Designing a minibinder against RsfS

The target is the ribosomal silencing factor RsfS from Planctomycetota.

Target sequence: MIPEKEKKKAENFAVEMARLISDRHFSDVVVLDLCGQNPAVEYLVIATGTSDRQTRSVAEELVKEAKHTGFEAFGKAGCEQGRWILLDFVDVVVHLFESEFREYYDLELLWGDAKQIQWQEN

Starting binder sequence: DRDARRVYWLIQVFLVDFFNSGDLDDDAVEEVVERIREETDLSEEEIEELRAAMYYLIETGDLSELYEAFLEILRSR

A model of the two together, with the target as the first chain:
């Protein structure tokens, strides 16, 4: 497990990403704390967009915002097609799905024991 | 763990490419397997488990075996 300070930084980043994604009208936005179930990743951010164009555009925006906050992308996948885009920021991985693909890959079911983090501000 | 991180990344890229393209072939699986063999210290038994699960995914569309194989590798480390 990573140090608590680093885990909190990753949590704050995941929450920030979820809020930005939600502001761009993505649906079913969730943040999962994998709680050591996956030693490679601390948090997942999962969201459903409305089109491949929207997901590609928001993915580019997320990478730019992540650099501003000190989280540089380790890698990106799926950006050309936009049906499933993966943005890997090491401790936080963002999954953006076009609506048709979200239910086919039920990542929430795969990580069903994972705690959902409240990302909305009160 | 650096090896767990590389396996995770390579598996995620394989999955994303599979579903975005709708059709990966045996060459794609063998390329990922070779990358895993070169970039990690996984045993041949561990690698074969991942390989078999990737072929299962291509044949059936069911990714559960691949994630189970991956999680087993993570838990052993």
């Amino acid at each position: 497990m990573i140090p608590e300070k680093e885990k909190k930084k990753a949590e704050n980043f995941a929450v920030e990403m979820a809020r930005l994604i939600s502001d761009r009208h993505f649906s079913d936005v969730v943040v999962l704390d994998l709680c050591g179930q996956n030693p490679a990743v601390e948090y997942l951010v999962i969201a459903t967009g409305t089109s491949d164009r929207q997901t590609r555009s928001v993915a580019e925006e997320l990478v730019k915002e992540a650099k501003h906050t000190g989280f540089e992308a380790f890698g990106k996948a799926g950006c050309e097609q936009g049906r499933w885009i993966l943005l890997d920021f090491v401790d936080v991985v963002v999954h953006l799905f076009e609506s048709e693909f979200r239910e086919y890959y039920d990542l929430e079911l795969l990580w069903g024991d994972a705690k959902q983090i409240q990302w909305q501000e009160n | 763990d650096r090896d767990a991180r590389r396996v995770y990344w390579l598996i995620q890229v394989f999955l994303v490419d599979f579903f975005n393209s709708g059709d990966l072939d045996d060459d794609a699986v063998e390329e990922v397997v070779e990358r895993i063999r070169e970039e990690t210290d996984l045993s041949e038994e561990e690698i074969e488990e991942l390989r078999a699960a990737m072929y299962y995914l291509i044949e059936t569309g069911d990714l559960s075996e691949l994630y189970e194989a991956f999680l087993e590798i993570l838990r052993s480390r």

All structures and binding effects here are predicted by computation, not measured.

1. Problem: In the starting binder, the first parent, Y8 on helix 1 rests against target A40 and V41. True or false: Y8K would boost predicted affinity. Solution: False; predicted affinity goes down, and the parent stays. The lysine cannot be placed with confidence. A flexible, charged side chain probably substitutes poorly for a ring on this nonpolar patch.

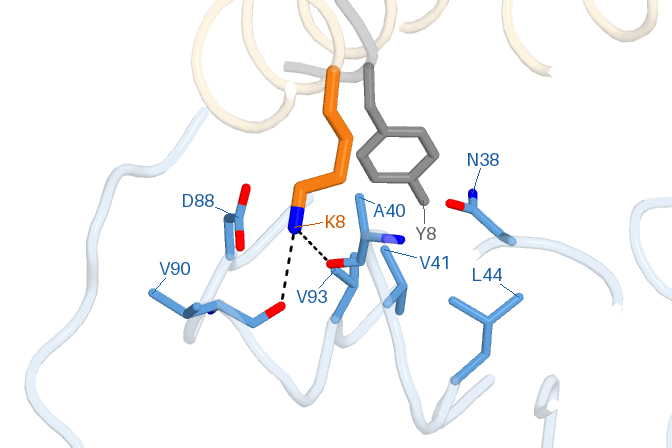
Binder edit Y8K near target A40 and V41, with the old side chain gray, the new one orange and target residues blue. Throughout, dashed lines are the polar contacts of just the one model drawn; the description keeps to bonds found in a majority of the models.

2. Problem: Binder Y67, on helix 4, touches target L110. How would Y67E change the interaction? Solution: It is predicted to strengthen it, and this mutant becomes the parent. E67 still meets target L110. Binder R5 gains a hydrogen bond to the backbone of target V90 and binder Y8 reaches target V93, while binder L74 leaves target N38. Glutamate may keep the packing through its carbon stem while offering water a charged tip.

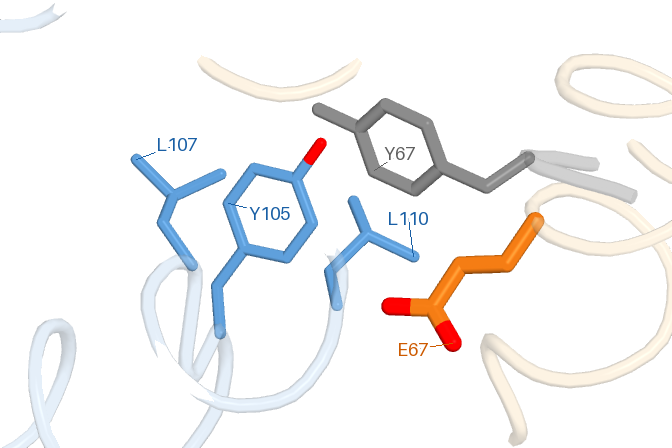
Binder edit Y67E with target Y105, L107 and L110.

3. Problem: On helix 1, binder Y8 touches target A40, V41 and V93; binder W9 covers target F74, G75, K76, L86 and D88; and binder F19 meets target W84, F101 and Y104. What's the verdict on Y8H, W9H and F19A together? Solution: Unfavourable, with weaker predicted binding. H8 keeps only target V41. H9 hydrogen-bonds to target D88 but loses K76 and L86, and A19 trades target Y104 for Y105. Binder R5 also loses its salt bridge to target D88. Reduced packing is a plausible cause, though no single edit can be blamed.

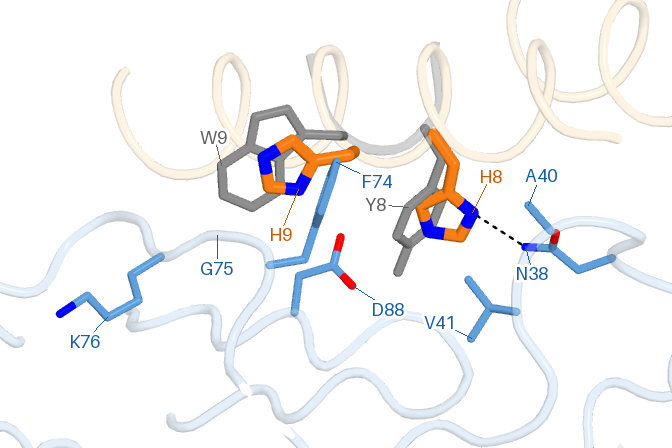
Binder edits W9H and Y8H with target A40, V41, F74, G75 and D88.

4. Problem: Binder R6, on helix 1, lies against target F74. True or false: R6W would raise predicted affinity. Solution: False; it stays about level, and the edit is dropped. W6 touches the same ring. Binder V13 gains target A77, but binder R5 and Y8 slip off target A40, and R5 loses its bond to target V90. The gains and losses may cancel.

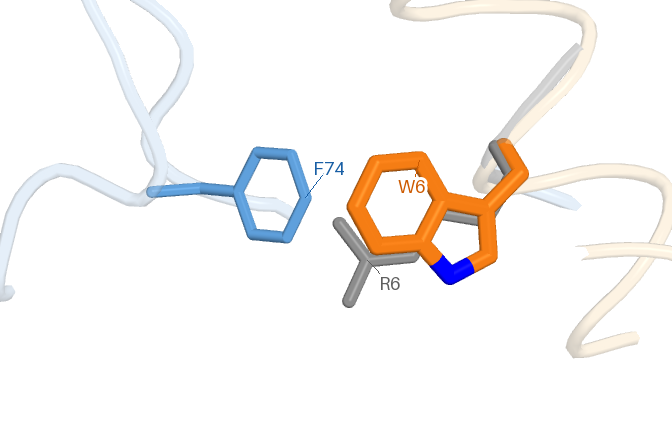
Binder edit R6W beside target F74.

5. Problem: Binder R77, the last residue of the chain, only grazes target P39. How would R77F change the interaction? Solution: It likely wouldn't change it, by prediction, so the parent stays. F77 also just brushes target P39, probably too lightly for an added ring to help.

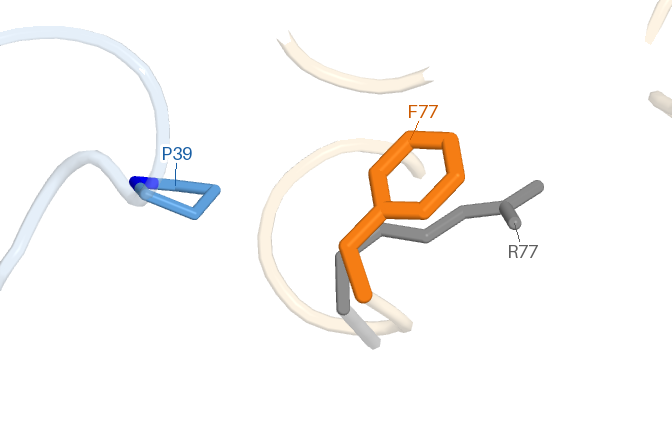
Binder edit R77F beside target P39.

6. Problem: Binder F19 sits among the aromatic target residues W84, F101 and Y104. What's the verdict on F19I? Solution: Unfavourable: modelled binding weakens. I19 keeps those partners and binder E67 gains target Y105, while binder R5 and L74 lose packing against target V90 and P39, respectively. Isoleucine branches close to the backbone, which may suit this helical site poorly.

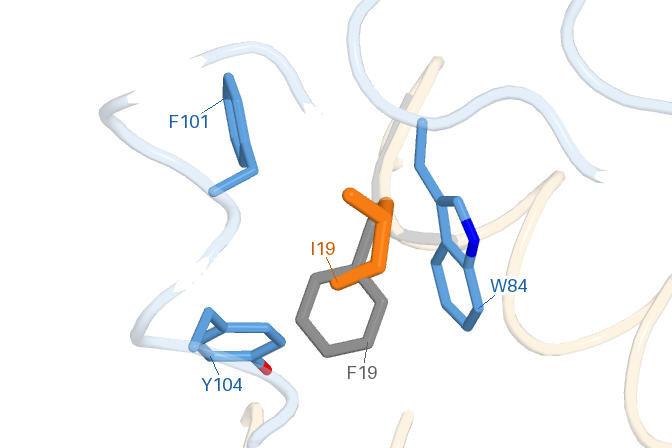
Binder edit F19I with target W84, F101 and Y104.

7. Problem: The parent still has F19 against target W84, F101 and Y104. True or false: F19M would boost predicted affinity. Solution: False; it stays roughly level, and F19 remains. M19 meets the same residues, and binder E67 again reaches target Y105. A flexible, unbranched chain can apparently stand in for the ring.

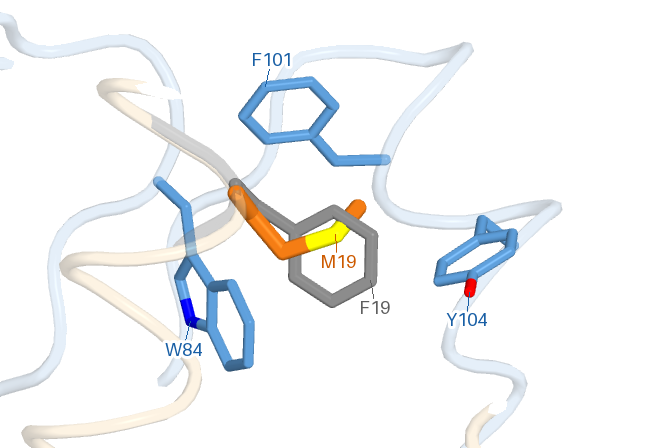
Binder edit F19M with target W84, F101 and Y104.

8. Problem: Binder A4, on helix 1, touches target P39, while binder Y8 covers the patch around target V41 and binder F19 the aromatic cluster. How would A4I, Y8H and F19A change the interaction? Solution: They are predicted to weaken it greatly. I4 stays on target P39, and A19 swaps target Y104 for Y105. H8 gives up its packing for a hydrogen bond to target N38. Uncovering the nonpolar patch may be costly, but the edits are not separated.

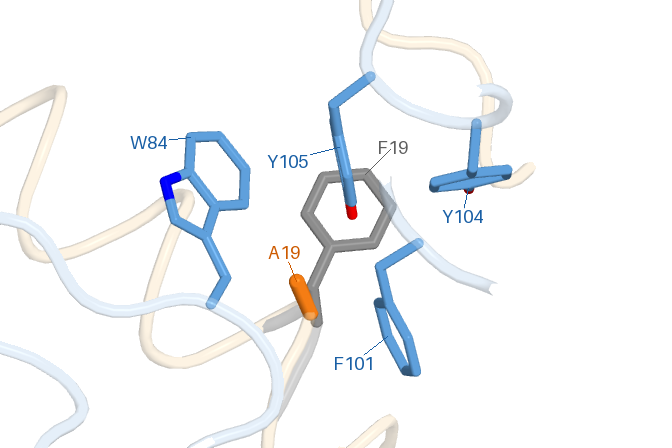
Binder edit F19A with target W84, F101, Y104 and Y105.

9. Problem: Along helix 1, binder Q12 hydrogen-bonds to target Y105, binder V13 skims target A77, and binder L15 contacts target W84 and Y105. What's the verdict on Q12E, V13A and L15I? Solution: Favourable: predicted binding improves, and all three enter the parent. E12 keeps the hydrogen bond and also presses against target Y105. A13 lightly touches target A77 and L86, and I15 retains only target W84. The closer fit of E12 may help, although credit belongs to the set.

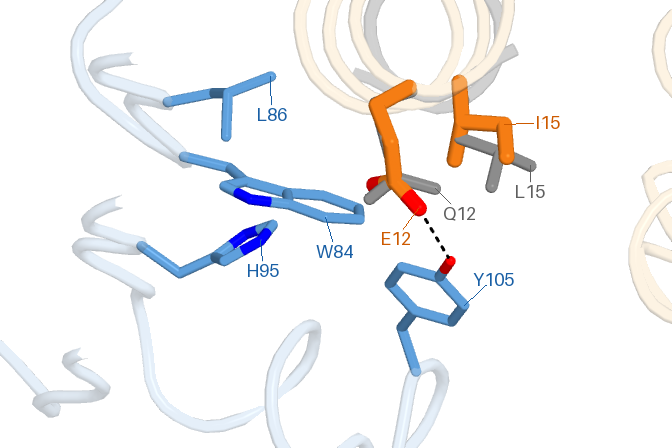
Binder edits Q12E and L15I with target W84, L86, H95 and Y105.

10. Problem: In this parent, F19 touches target W84 and F101. True or false: F19A alone would raise predicted affinity. Solution: True, predicted affinity goes up, making this mutant the parent. A19 keeps both partners, binder E12 adds a hydrogen bond to target H95, and binder I15 reaches target Y105. Small, helix-friendly alanine may let its neighbours settle closer. The earlier losses in mutants carrying F19A may reflect their other edits or their different parent.

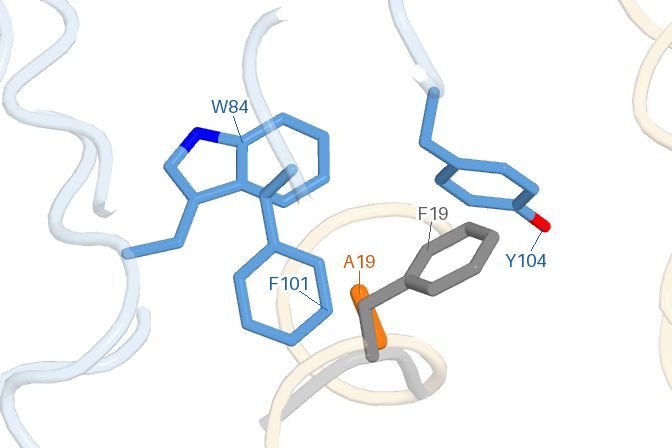
Binder edit F19A with target W84, F101 and Y104.

11. Problem: Binder E67 now lies against target Y105 and L110. How would E67L change the interaction? Solution: It would weaken it sharply in the model. L67 touches target L110 and W111 but leaves Y105. Binder E12 loses its bond to target H95 and sits near the like charge of target D88, while binder A4 and Y8 lose some packing. Leucine seems to shift the binder toward a nonpolar patch at the expense of helix 1.

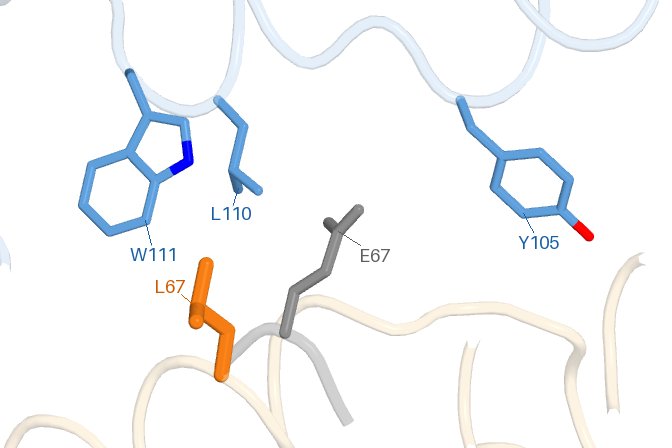
Binder edit E67L with target Y105, L110 and W111.

12. Problem: Binder A4 touches target P39, binder W9 spans the strands around target F74 and L86, and binder E12 bonds to target H95 and Y105. What's the verdict on A4I, W9H and E12M? Solution: Unfavourable, with far weaker predicted binding. I4 adds target A40, and H9 bonds to target D88 but loses K76 and L86. M12 lies on target W84 and L86 without either hydrogen bond. The lost bonds and the smaller ring could both contribute.

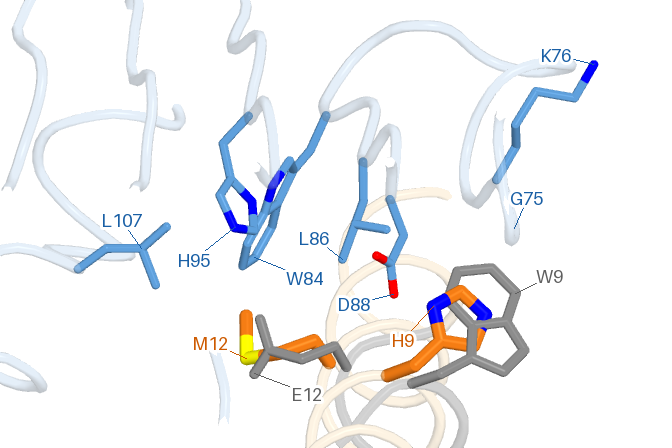
Binder edits W9H and E12M with target K76, W84, L86, D88 and H95.

13. Problem: Binder L63, on helix 4, nestles against target Y104 and Y105. True or false: L63Q would boost predicted affinity. Solution: False; it goes down. Q63 keeps only target Y105, and binder E12 loses its bonds to target H95 and Y105. Nonpolar leucine probably suits the tyrosine rings better and supports the neighbouring hydrogen bonds.

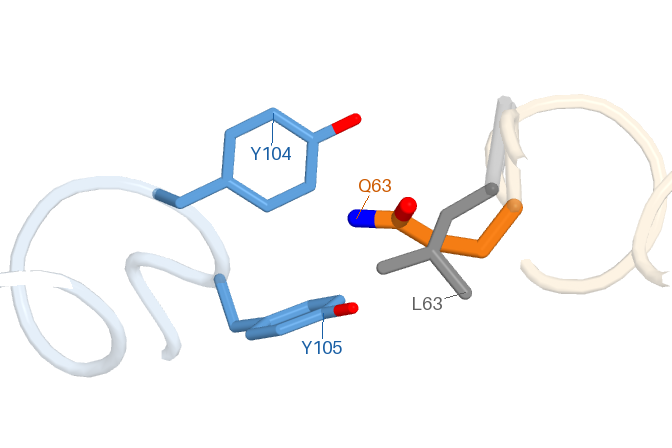
Binder edit L63Q with target Y104 and Y105.

14. Problem: Binder E72, on helix 4, has no lasting contact with the target. How would E72R change the interaction? Solution: Little change is predicted, so the parent stays. R72 finds no steady partner either, and the reversed charge is presumably too distant to matter.

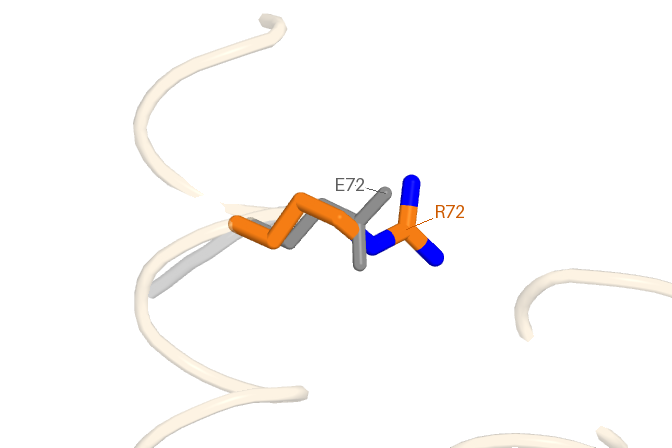
Binder edit E72R, with no target residue near enough to draw.

15. Problem: Binder S21, on helix 1, just brushes target Q81. What's the verdict on S21E? Solution: Neutral. Computed binding is essentially unchanged, and the edit is not kept. E21 touches target Q81 just as faintly, suggesting a tolerant position at the rim.

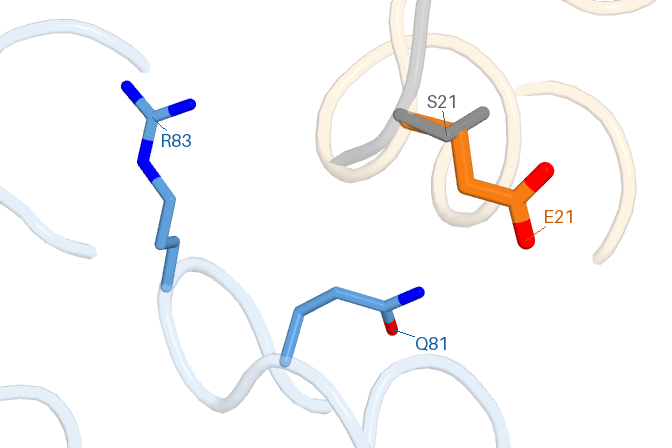
Binder edit S21E with target Q81 and R83.

16. Problem: Binder Y8 and W9 cover the patches around target V41 and F74, while binder R75, on helix 4, has no stable target partner. True or false: Y8H, W9H and R75E would raise predicted affinity. Solution: False; it falls. H8 bonds to target N38 but loses V93, H9 bonds to target D88 but loses K76 and L86, and E75 stays unengaged. The new hydrogen bonds probably fail to repay the lost packing, though no edit is isolated.

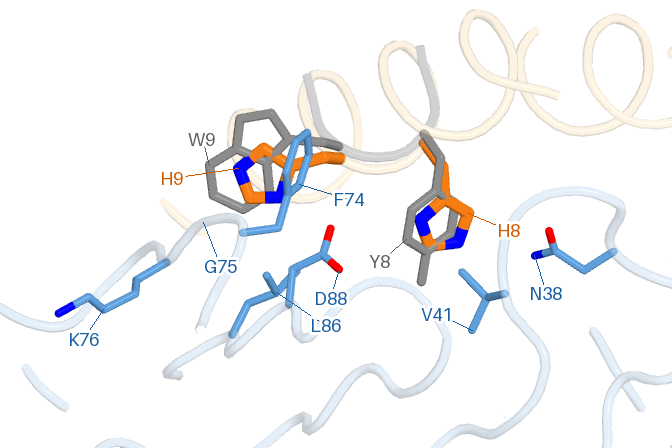
Binder edits W9H and Y8H with target N38, V41, F74, L86 and D88.

17. Problem: In the current parent, R6 makes no consistent target contact. How would R6I change the interaction? Solution: It is expected to leave it much the same, and R6 stays. I6 is likewise unengaged, which, together with R6W, suggests that this position contributes little.

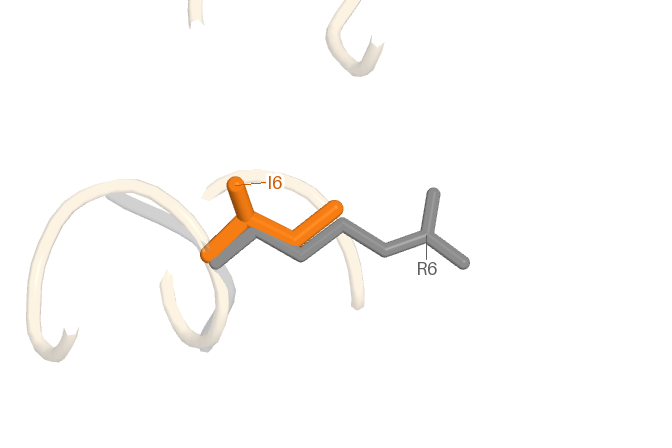
Binder edit R6I, with no target residue in drawing range.

18. Problem: Binder R5 forms a salt bridge with target D88, bonds to the backbone of target A40 and touches target V90. Binder E12 bonds to target H95 and Y105, and binder E67 meets target Y105 and L110. What's the verdict on R5K, E12V and E67D? Solution: Unfavourable, with much weaker predicted binding. K5 preserves the salt bridge, V12 exchanges its hydrogen bonds for contact with target L86, and the shorter D67 has no steady hold on the target. Losing the glutamates' contacts is a likely cause, but this mutant cannot apportion the effect.

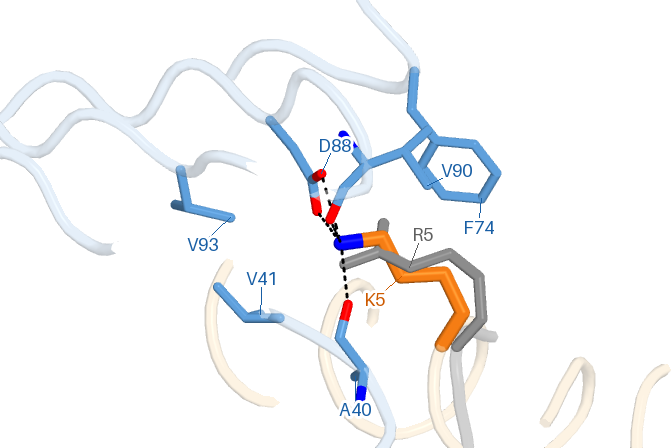
Binder edit R5K with target A40, D88 and V90.

19. Problem: Binder R5 still engages target A40, D88 and V90. True or false: R5K alone would boost predicted affinity. Solution: False; it stays about level, and the parent is retained. K5 keeps the salt bridge, bonds to the backbones of target A40 and V90, and touches target F74. Either positive side chain seems to serve, which points to E12V, E67D or both as the trouble in the previous mutant.

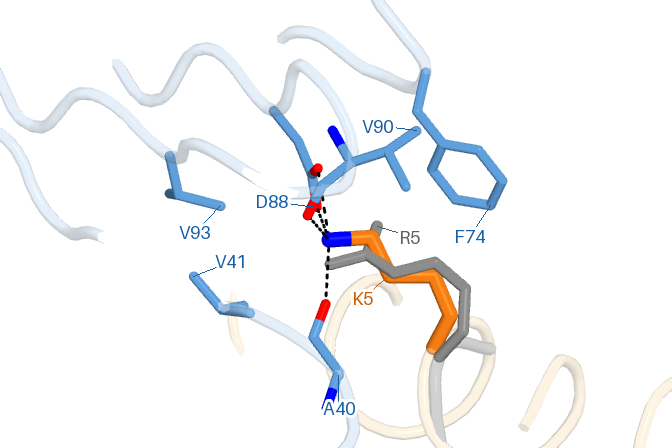
Binder edit R5K with target A40, F74, D88 and V90.

The best design carries Y67E, Q12E, V13A, L15I and F19A. It is predicted to bind far better than the starting binder, and its interface is modelled with confidence.

Final binder sequence: DRDARRVYWLIEAFIVDFANSGDLDDDAVEEVVERIREETDLSEEEIEELRAAMYYLIETGDLSELEEAFLEILRSR

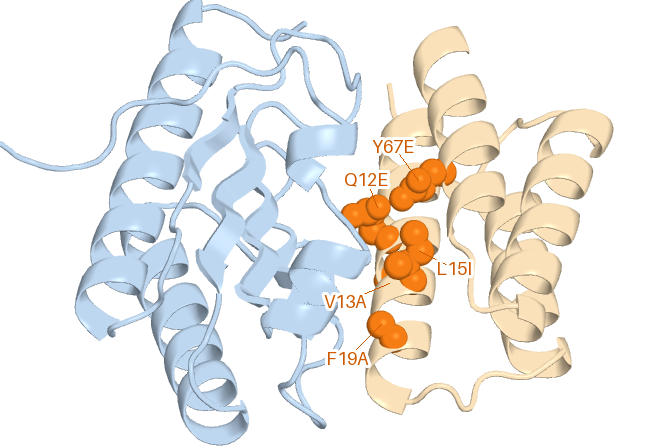
The final complex, with the target pale blue, the binder pale orange and side chains that differ from the start as orange spheres.

The predictions favour a binder whose helix 1 carries most of the interface. Binder position 5 suits a positive side chain, arginine or lysine, facing target D88. Large aromatics suit positions 8 and 9, with tyrosine over target A40, V41 and V93 and tryptophan across target F74 to K76 and L86. Glutamate at binder position 12 bonds to target H95 and Y105, although it is never tested alone, and in that setting alanine is preferred at 19, against target W84 and F101. Binder I15 and the unedited V16 and N20 complete the contacts around target W84.

On helix 4, the predictions favour leucine at 63 against target Y104 and Y105, and glutamate at 67 against target Y105 and L110. They argue against lysine at binder position 8, isoleucine at 19, glutamine at 63 and especially leucine at 67. Histidine at 8 or 9, nonpolar residues at 12 and aspartate at 67 also look unpromising, though that evidence comes only from combined edits. The edits tried at binder positions 6, 21, 72 and 77 make little predicted difference.